# Recognition of RidA by an antibody Fv

The target is the bacterial enamine deaminase RidA: MPWEDQYGYAQAVQVGDTIYVSGQLSHDDKGNMVGPAKLDASGRIADHANMEVQMRQTYANAKKILARFGASLADVVEEVLYVTDMETAFAAAGPVRKEAYGSQKPKVASTILVTPRLALPTQLIEIKFVAKV

The starting Fv, with heavy (HC) and light (LC) chains each numbered sequentially, is: VH: DVQLQESGPSLVKPSQTLSLTCSVTGDSEHLLYWSWIRKFPGNRLEYMGYVFNDGSTFYNPSLKSRISITRDTSKNQYYLDLNSVTTEDTATYYCANLLRGYWGQGTLVTVSA VL: DIVLTQSPATLSVTPGNSVSLSCRASQSVLISLHWYQQKSHESPRLLIKYAKYRVSGIPSRFRGRGRGTRFRLSINSVETEDFGMYFCQQRSDDLYTFGGGTKLEIK

Here is the predicted structure of the unmutated complex.
């Protein structure tokens, strides 16, 4: 059966052996963003200093969601990193991803791209995951 | 809230093995890289290498025939062994998690007959 | 190995004046270049990460710039607590090499 769960807006959906995780960001358990970007007077992102902090929290949040399905980051086969700045994101991605996946050679198909803006004004990164169980 | 502490002998004789322990306390379960760095008397810093949580290592090529970095996850401890030391190995030795910015206070090891 | 060359080796400055420290890499490290301060009998302290981003709690008089192979650390209006050693470090590969350091001392 393709649908074993019907997932709400902010969670994940399992179809057969595949878990589709909604784009994750750096929110904490209370819904507040960890490491919000500093904004300028016009409400735009002033710098990308918190890219690494947001990236780490985003992976931590994905781990929590996967655990609800009895899965872990080790089951992730594909990720897409949507970032507001390539330079800071690319510099952080190597060490942060190795830390998150617990491997010097994460076996995850990975795409990273720049987008002009994400859903929240202070958001620097969002990551889409697909896991196989 | 993570603390690192180096321990081991302060004096080692030439040709012996220098062995140090890094003990980690606090909320460290997500910290997966553990490095050793040394500072020579002339204030020069040398990156020695790391052990990753899965046991994999990276060693500075200048040391790789003499160095071993290992871990005991049950004790939350990380170890440096440097074989066949000479007086040129006299330095202050630090353990660190560089990615998160945690450093031990350092321990001076003197290599002398 | 990626070699980092810091200059000058020693910088003498009167408090209140500004200084600029140089770090040059033997090959591009993009922005994976970090700056440390080390005072006597202390562990190194991370000041600047990714070439220009101050760590929380670091005074705004510390400013980093550069990318690729050429990097600088500026200290505007040097204060007496700023004297000590300054090191650059690259993390673009697994051998996290340090520069030779610049000693900042009172003139």
């Amino acid at each position: 059966m393709p649908w074993e769960d019907q997932y709400g807006y902010a969670q994940a959906v399992q179809v057969g052996d595949t878990i589709y995780v909604s784009g994750q960001l750096s929110h904490d358990d209370k819904g507040n963003m960890v490491g919000p970007a500093k904004l300028d007077a016009s409400g735009r992102i002033a710098d990308h200093a918190n890219m690494e902090v947001q990236m780490r929290q985003t992976y931590a949040n994905a781990k929590k969601i996967l655990a609800r399905f009895g899965a872990s980051l080790a089951d992730v086969v594909e990720e897409v990193l949507y970032v507001t700045d390539m330079e800071t994101a690319f510099a952080a991605a190597g060490p942060v991803r190795k830390e998150a996946y617990g491997s010097q050679k994460p076996k995850v198909a990975s795409t990273i791209l720049v987008t002009p803006r994400l859903a929240l004004p202070t958001q620097l990164i969002e990551i889409k995951f697909v896991a196989k169980v | 809230d993570v603390q690192l502490q180096e321990s081991g002998p302060s004096l080692v004789k030439p040709s012996q093995t220098l062995s140090l322990t890094c003990s980690v306390t606090g909320d460290s379960e997500h910290l997966l890289y553990w490095s050793w760095i040394r500072k020579f008397p002339g204030n020069r810093l040398e990156y020695m290498g790391y052990v990753f949580n899965d046991g994999s290592t990276f060693y500075n090529p200048s040391l790789k025939s003499r160095i071993s970095i290992t871990r005991d996850t049950s004790k939350n401890q990380y170890y440096l062994d440097l074989n066949s030391v000479t007086t040129e190995d006299t330095a202050t030795y630090y353990c660190a998690n560089l990615l998160r910015g945690y450093w031990g206070q350092g321990t001076l090891v003197t290599v002398s007959a | 190995d990626i070699v980092l060359t810091q200059s000058p080796a020693t910088l003498s400055v009167t408090p209140g004046n500004s200084v600029s420290l140089s770090c040059r890499a033997s090959q591009s490290v993009l922005i994976s270049l970090h700056w440390y301060q080390q005072k006597s009998h202390e562990s190194p302290r991370l000041l600047i990460k990714y070439a220009k981003y101050r760590v929380s709690g670091i005074p705004s008089r510390f400013r980093g710039r550069g990318r690729g192979t050429r990097f600088r650390l500026s200290i505007n209006s040097v204060e007496t607590e700023d004297f000590g050693m300054y090191f650059c470090q690259q993390r673009s590969d697994d051998l996290y090499t340090f520069g030779g350091g610049t000693k900042l001392e009172i003139k």

Every structure and binding outcome here comes from prediction, and none from measurement.

## 1. HC His30, Asn53 and Phe58; LC Asp94

Where HC histidine 30 to phenylalanine, HC asparagine 53 to tyrosine, HC phenylalanine 58 to tyrosine and LC aspartate 94 to valine are combined, predicted affinity falls steeply. Originally, HC His30 grazes target Glu99, LC Asp94 grazes target Lys98, and the others make no stable contact. The variant cannot be placed reliably, and no single mutation can be blamed.

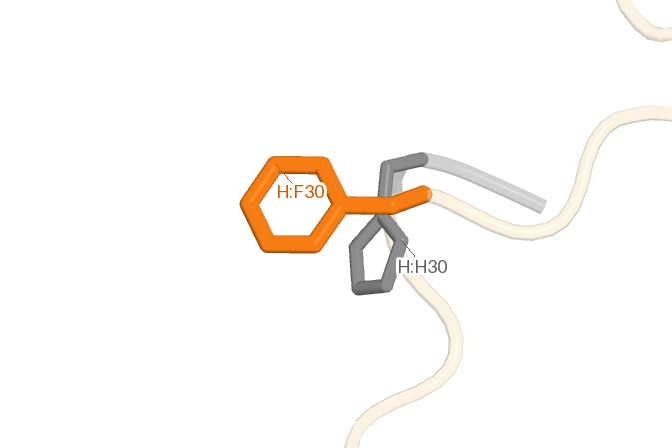
HC histidine 30 to phenylalanine, overlaid on the parent pose, has the old side chain gray and the new orange, with no target residue (blue elsewhere) near enough to draw. Only one of the repeated predictions is pictured each time, with dashes for its possible hydrogen bonds; only those that persist from model to model count as bonds in the text.

## 2. LC Tyr50

For this binder, LC tyrosine 50 to phenylalanine is predicted to hinder binding. The tyrosine lies against target Glu52 and Ala91 and hydrogen-bonds to the glutamate. No dependable model of the variant emerges, but losing the hydroxyl probably costs that bond.

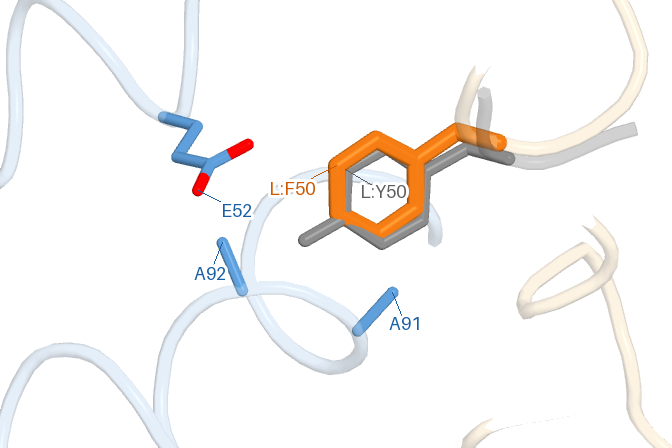
LC tyrosine 50 to phenylalanine is shown with target Glu52, Ala91 and Ala92.

## 3. HC Phe52

The HC phenylalanine 52 to tyrosine substitution reduces computed affinity for the target. The original ring rests against target Lys98, Gly102, Ser103 and Gln104. An added hydroxyl may crowd this site, although the variant's placement is uncertain.

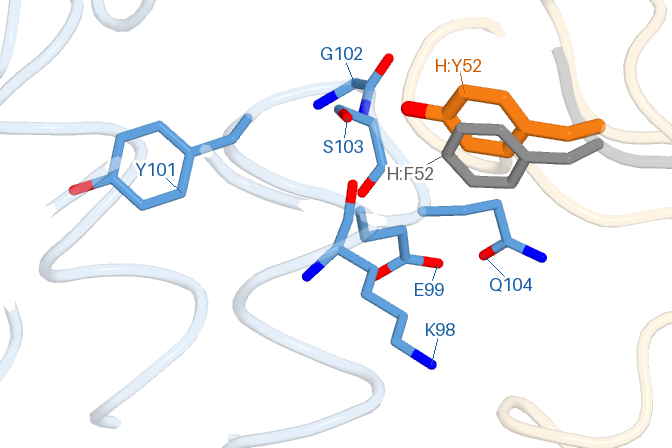
HC phenylalanine 52 to tyrosine is overlaid on the parent pose beside target Lys98, Gly102, Ser103 and Gln104.

## 4. LC Ile31

With LC isoleucine 31 to phenylalanine, modelled affinity drops sharply. The isoleucine fits against a helical surface formed by target Glu87, Thr88 and Ala91. The larger ring may be too bulky there, but no reliable structure confirms this.

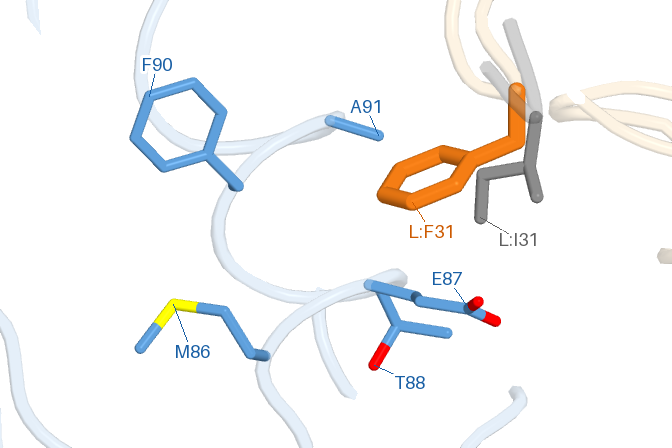
LC isoleucine 31 to phenylalanine appears with target Glu87, Thr88 and Ala91.

## 5. HC His30; LC Lys49, Tyr50 and Tyr53

Together, HC histidine 30 to phenylalanine, LC lysine 49 to arginine, LC tyrosine 50 to alanine and LC tyrosine 53 to arginine are predicted to hinder binding severely. In the parent sequence, LC Tyr50 bonds to target Glu52, while LC Tyr53 covers target Asp47, His48, Ala49 and Thr88; the other two contribute marginal contacts. Losing both rings is a plausible cause, though the variant's contacts are unresolved and the mutations are not separated.

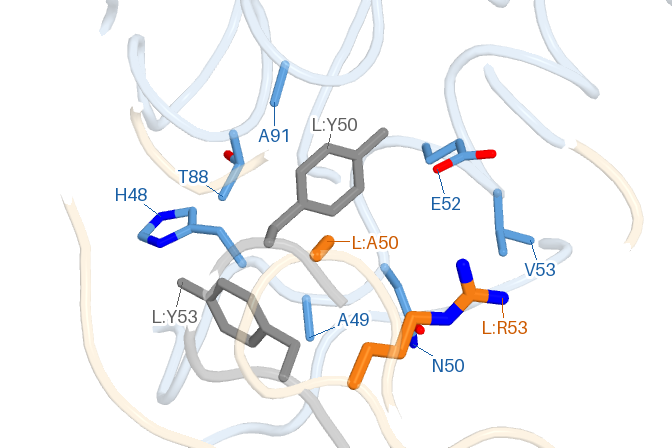
LC tyrosine 53 to arginine and tyrosine 50 to alanine are shown with target His48, Ala49, Glu52, Thr88 and Ala91.

## 6. LC Ser32

The LC serine 32 to glycine substitution reduces predicted affinity. The serine only brushes target Ala91, and the variant has no trustworthy bound model, so contacts do not explain the loss.

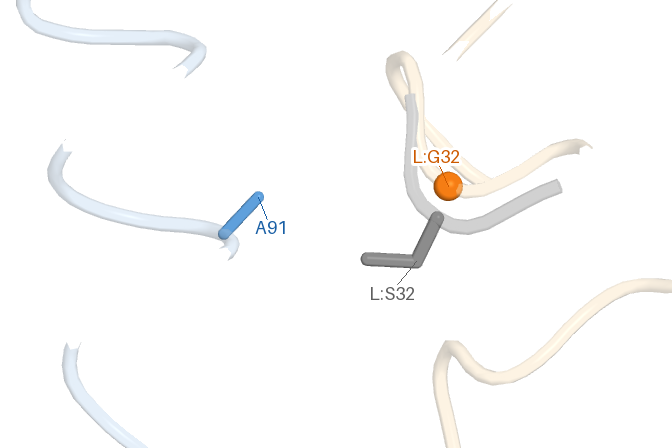
LC serine 32 to glycine appears beside target Ala91.

## 7. HC Asp54

Where HC aspartate 54 to glycine is introduced, expected affinity plunges. The aspartate skims the target loop at Gly102, Ser103 and Gln104, and the variant's binding geometry is undetermined. Glycine may make the binder's loop too flexible.

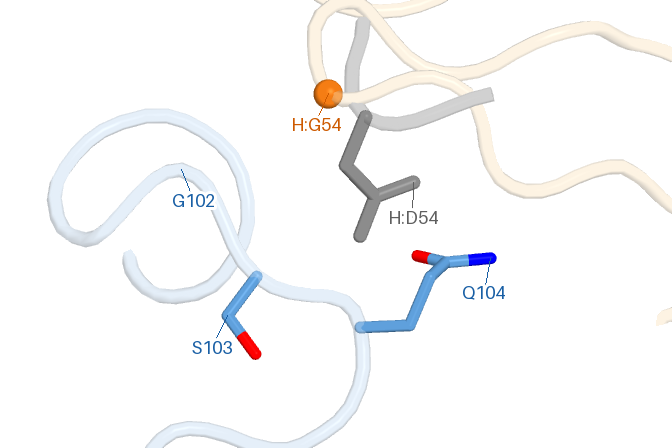
HC aspartate 54 to glycine is overlaid on the parent pose near target Gly102, Ser103 and Gln104.

## 8. HC Phe58

For this binder, HC phenylalanine 58 to isoleucine is predicted to help binding. Phenylalanine makes no stable contact, whereas isoleucine just reaches target Gln104, too small a difference to explain the gain. This variant becomes the parent sequence.

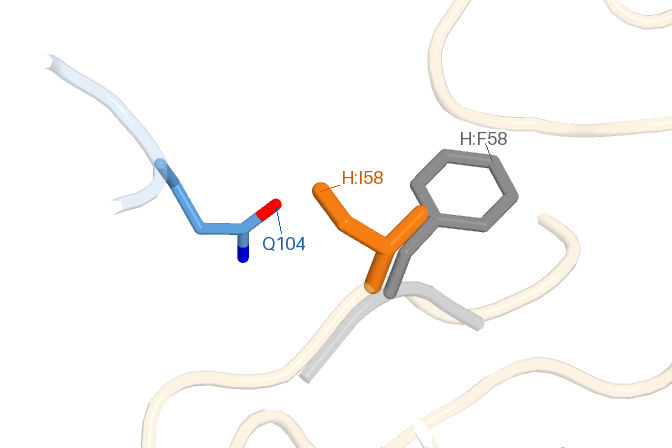
HC phenylalanine 58 to isoleucine is shown with target Gln104.

## 9. LC Ile31

The LC isoleucine 31 to proline substitution lowers modelled affinity. Proline still meets target Glu87 and Ala91 but loses Thr88, and LC Tyr50 no longer rests against target Glu52. Since phenylalanine also fares badly, this surface seems to suit isoleucine's size and shape.

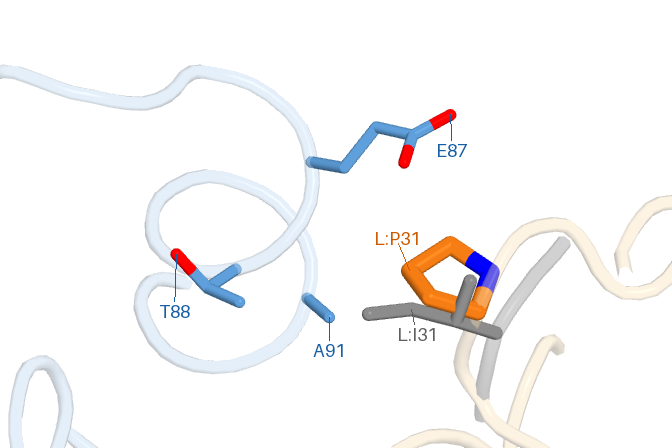
LC isoleucine 31 to proline appears with target Glu87, Thr88 and Ala91.

## 10. HC Tyr33

With HC tyrosine 33 to serine, predicted affinity climbs steeply. In the current parent, tyrosine only grazes target Lys98, Glu99 and Gln104. Serine hydrogen-bonds to Glu99 through both backbone and side chain. The HC Leu32 backbone also bonds to that glutamate, and HC Asp54 pairs backbone to backbone with target Gly102.

The smaller residue probably lets the loops settle closer. This apparently outweighs losing the HC Tyr50 contacts with target Gln104 and the HC Arg100 salt bridge to target Glu99. The mutation is carried forward.

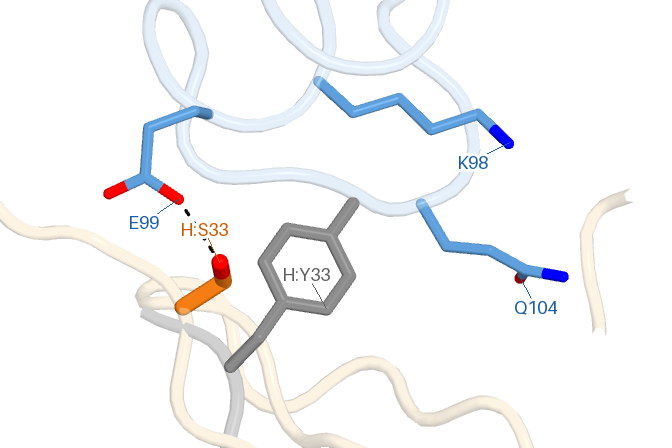
HC tyrosine 33 to serine is shown with target Lys98, Glu99 and Gln104.

## 11. HC Ser56, Thr57 and Leu99; LC Arg91

In combination, HC serine 56 to histidine, HC threonine 57 to serine, HC leucine 99 to tyrosine and LC arginine 91 to serine are expected to hinder binding. HC His56 touches target Gln104 without serine's hydrogen bond. HC Tyr99 gains a backbone bond to target Arg56 but gives up leucine's contacts with target Glu52 and Val96. HC Leu32 and Ser33 lose their bonds to target Glu99, which may outweigh new bonds elsewhere to target Gln104. The responsible mutation is not isolated.

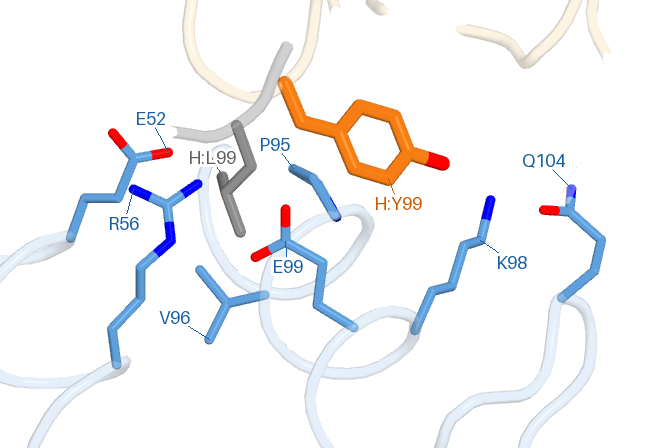
HC leucine 99 to tyrosine appears with target Glu52, Arg56, Pro95, Val96 and Glu99.

## 12. HC Asn97

The HC asparagine 97 to tyrosine substitution greatly reduces computed affinity. Both residues hydrogen-bond to target Glu99, but with tyrosine pressed against it, the backbone bonds from HC Leu32 and Ser33 disappear. The ring probably crowds out these neighbours.

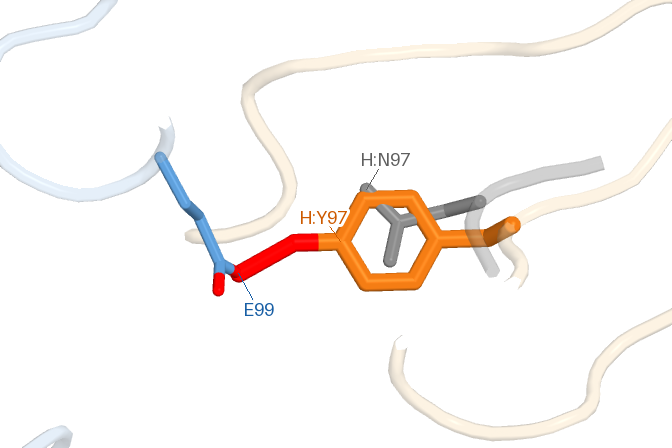
HC asparagine 97 to tyrosine is shown beside target Glu99.

## 13. HC Phe52

Where HC phenylalanine 52 to valine is made, predicted affinity falls sharply. Valine keeps the contacts with target Gly102, Ser103 and Gln104 but misses Lys98, and HC Ser33 loses its backbone bond to target Glu99. Restored contacts from HC Tyr50 and Arg100 do not compensate. With tyrosine also disfavoured, the site appears to prefer a plain aromatic ring.

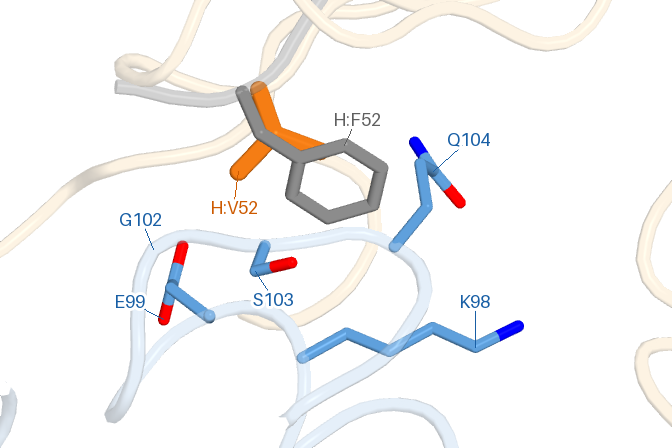
HC phenylalanine 52 to valine appears with target Lys98, Glu99, Gly102, Ser103 and Gln104.

## 14. LC Asp93

For this binder, LC aspartate 93 to serine is predicted to be roughly binding-neutral. Neither residue engages the target consistently, and the parent sequence is retained.

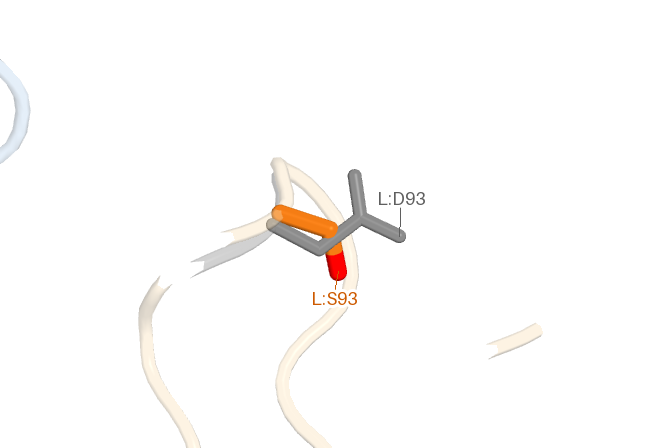
LC aspartate 93 to serine is shown with no target residue near enough to draw.

## 15. HC Leu32

The HC leucine 32 to arginine substitution is about neutral for modelled affinity. Arginine preserves the backbone bond to target Glu99 and the contacts with Glu99 and Gly102, despite approaching the like charge of target Lys63. The backbone may matter more here than the side chain. The mutation is not kept.

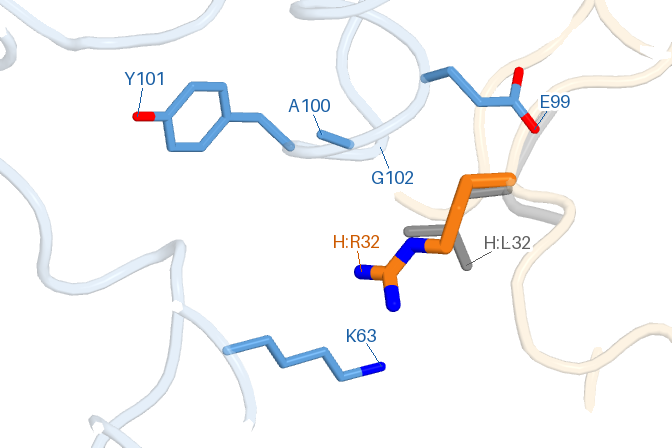
HC leucine 32 to arginine appears with target Lys63, Glu99 and Gly102.

## 16. HC Ser56

With HC serine 56 to arginine, expected affinity drops steeply. Serine hydrogen-bonds to the backbone of target Gln104, whereas arginine merely brushes target Ser103, Gln104 and Lys105. HC Leu32 and Ser33 also lose their bonds to target Glu99, as in the variant containing HC His56, suggesting that bulk here unseats the heavy chain.

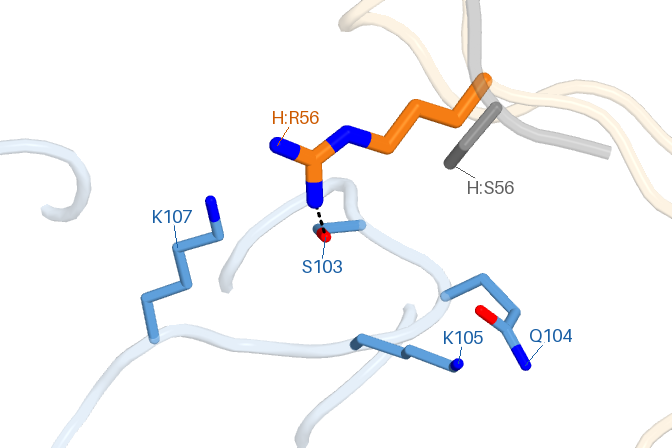
HC serine 56 to arginine is shown with target Ser103, Gln104, Lys105 and Lys107.

## 17. HC His30, Leu32 and Arg100; LC Val55

Together, HC histidine 30 to asparagine, HC leucine 32 to asparagine, HC arginine 100 to glutamine and LC valine 55 to glutamate are predicted to help binding. Where histidine only grazed target Glu99, HC Asn30 hydrogen-bonds to target Lys63, as does the HC Glu29 backbone. HC Asn32 keeps leucine's contacts and adds a bond to the backbone of target Glu99.

HC Gln100 stays against target Arg56 without arginine's like charge, presumably easing repulsion. LC position 55 remains without stable contact, and HC Leu99 loses touch with target Glu52. No mutation can be credited alone, and all are carried forward.

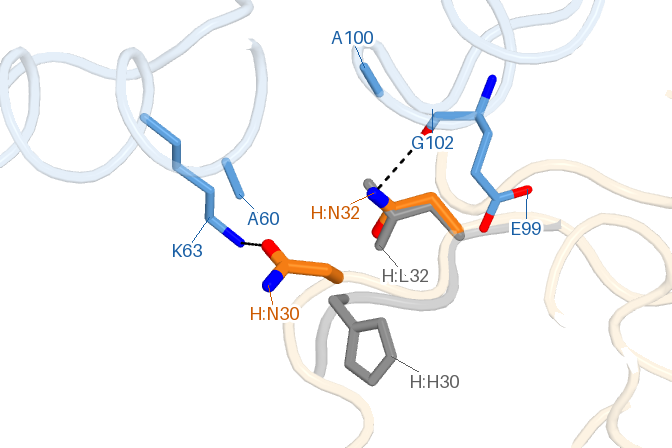
HC leucine 32 to asparagine and histidine 30 to asparagine appear with target Lys63, Glu99 and Gly102.

## The resulting design and the target's preferences

The best design is variant 17, predicted to bind far better than the starting Fv: VH: DVQLQESGPSLVKPSQTLSLTCSVTGDSENLNSWSWIRKFPGNRLEYMGYVFNDGSTIYNPSLKSRISITRDTSKNQYYLDLNSVTTEDTATYYCANLLQGYWGQGTLVTVSA VL: DIVLTQSPATLSVTPGNSVSLSCRASQSVLISLHWYQQKSHESPRLLIKYAKYRESGIPSRFRGRGRGTRFRLSINSVETEDFGMYFCQQRSDDLYTFGGGTKLEIK

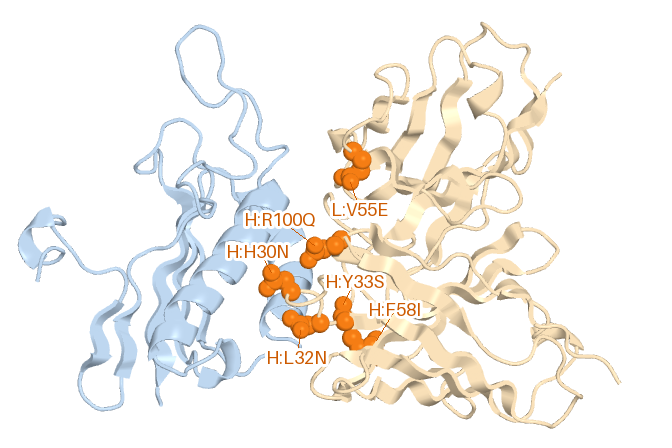
The final complex has the target pale blue, the binder pale orange and side chains that differ from the start as orange spheres.

The predictions favour compact polar residues around target Glu99, where HC Asn32, Ser33 and Asn97 supply hydrogen bonds. Along the target loop from Gly102 to Gln104, they favour a plain ring at HC Phe52, short hydrogen-bonding residues at HC Asp54 and Ser56, and aliphatic HC Ile58. Neutral amides facing target Lys63 and Arg56 also appear suitable, though tested only in combination.

On the light chain, the preferred residues are branched Ile31 against the target helix bearing Thr88, and Tyr50 with its hydroxyl at target Glu52. LC Tyr53 and HC Leu99 add surface contact, while LC Lys49, Arg67 and Asp94 form modelled salt bridges with target Glu52, Glu87 and Lys98, respectively.

The predictions disfavour bulk at HC positions 33, 56 and 97, glycine at HC 54 or LC 32, and mutations that cost the heavy chain its backbone bonds to target Glu99.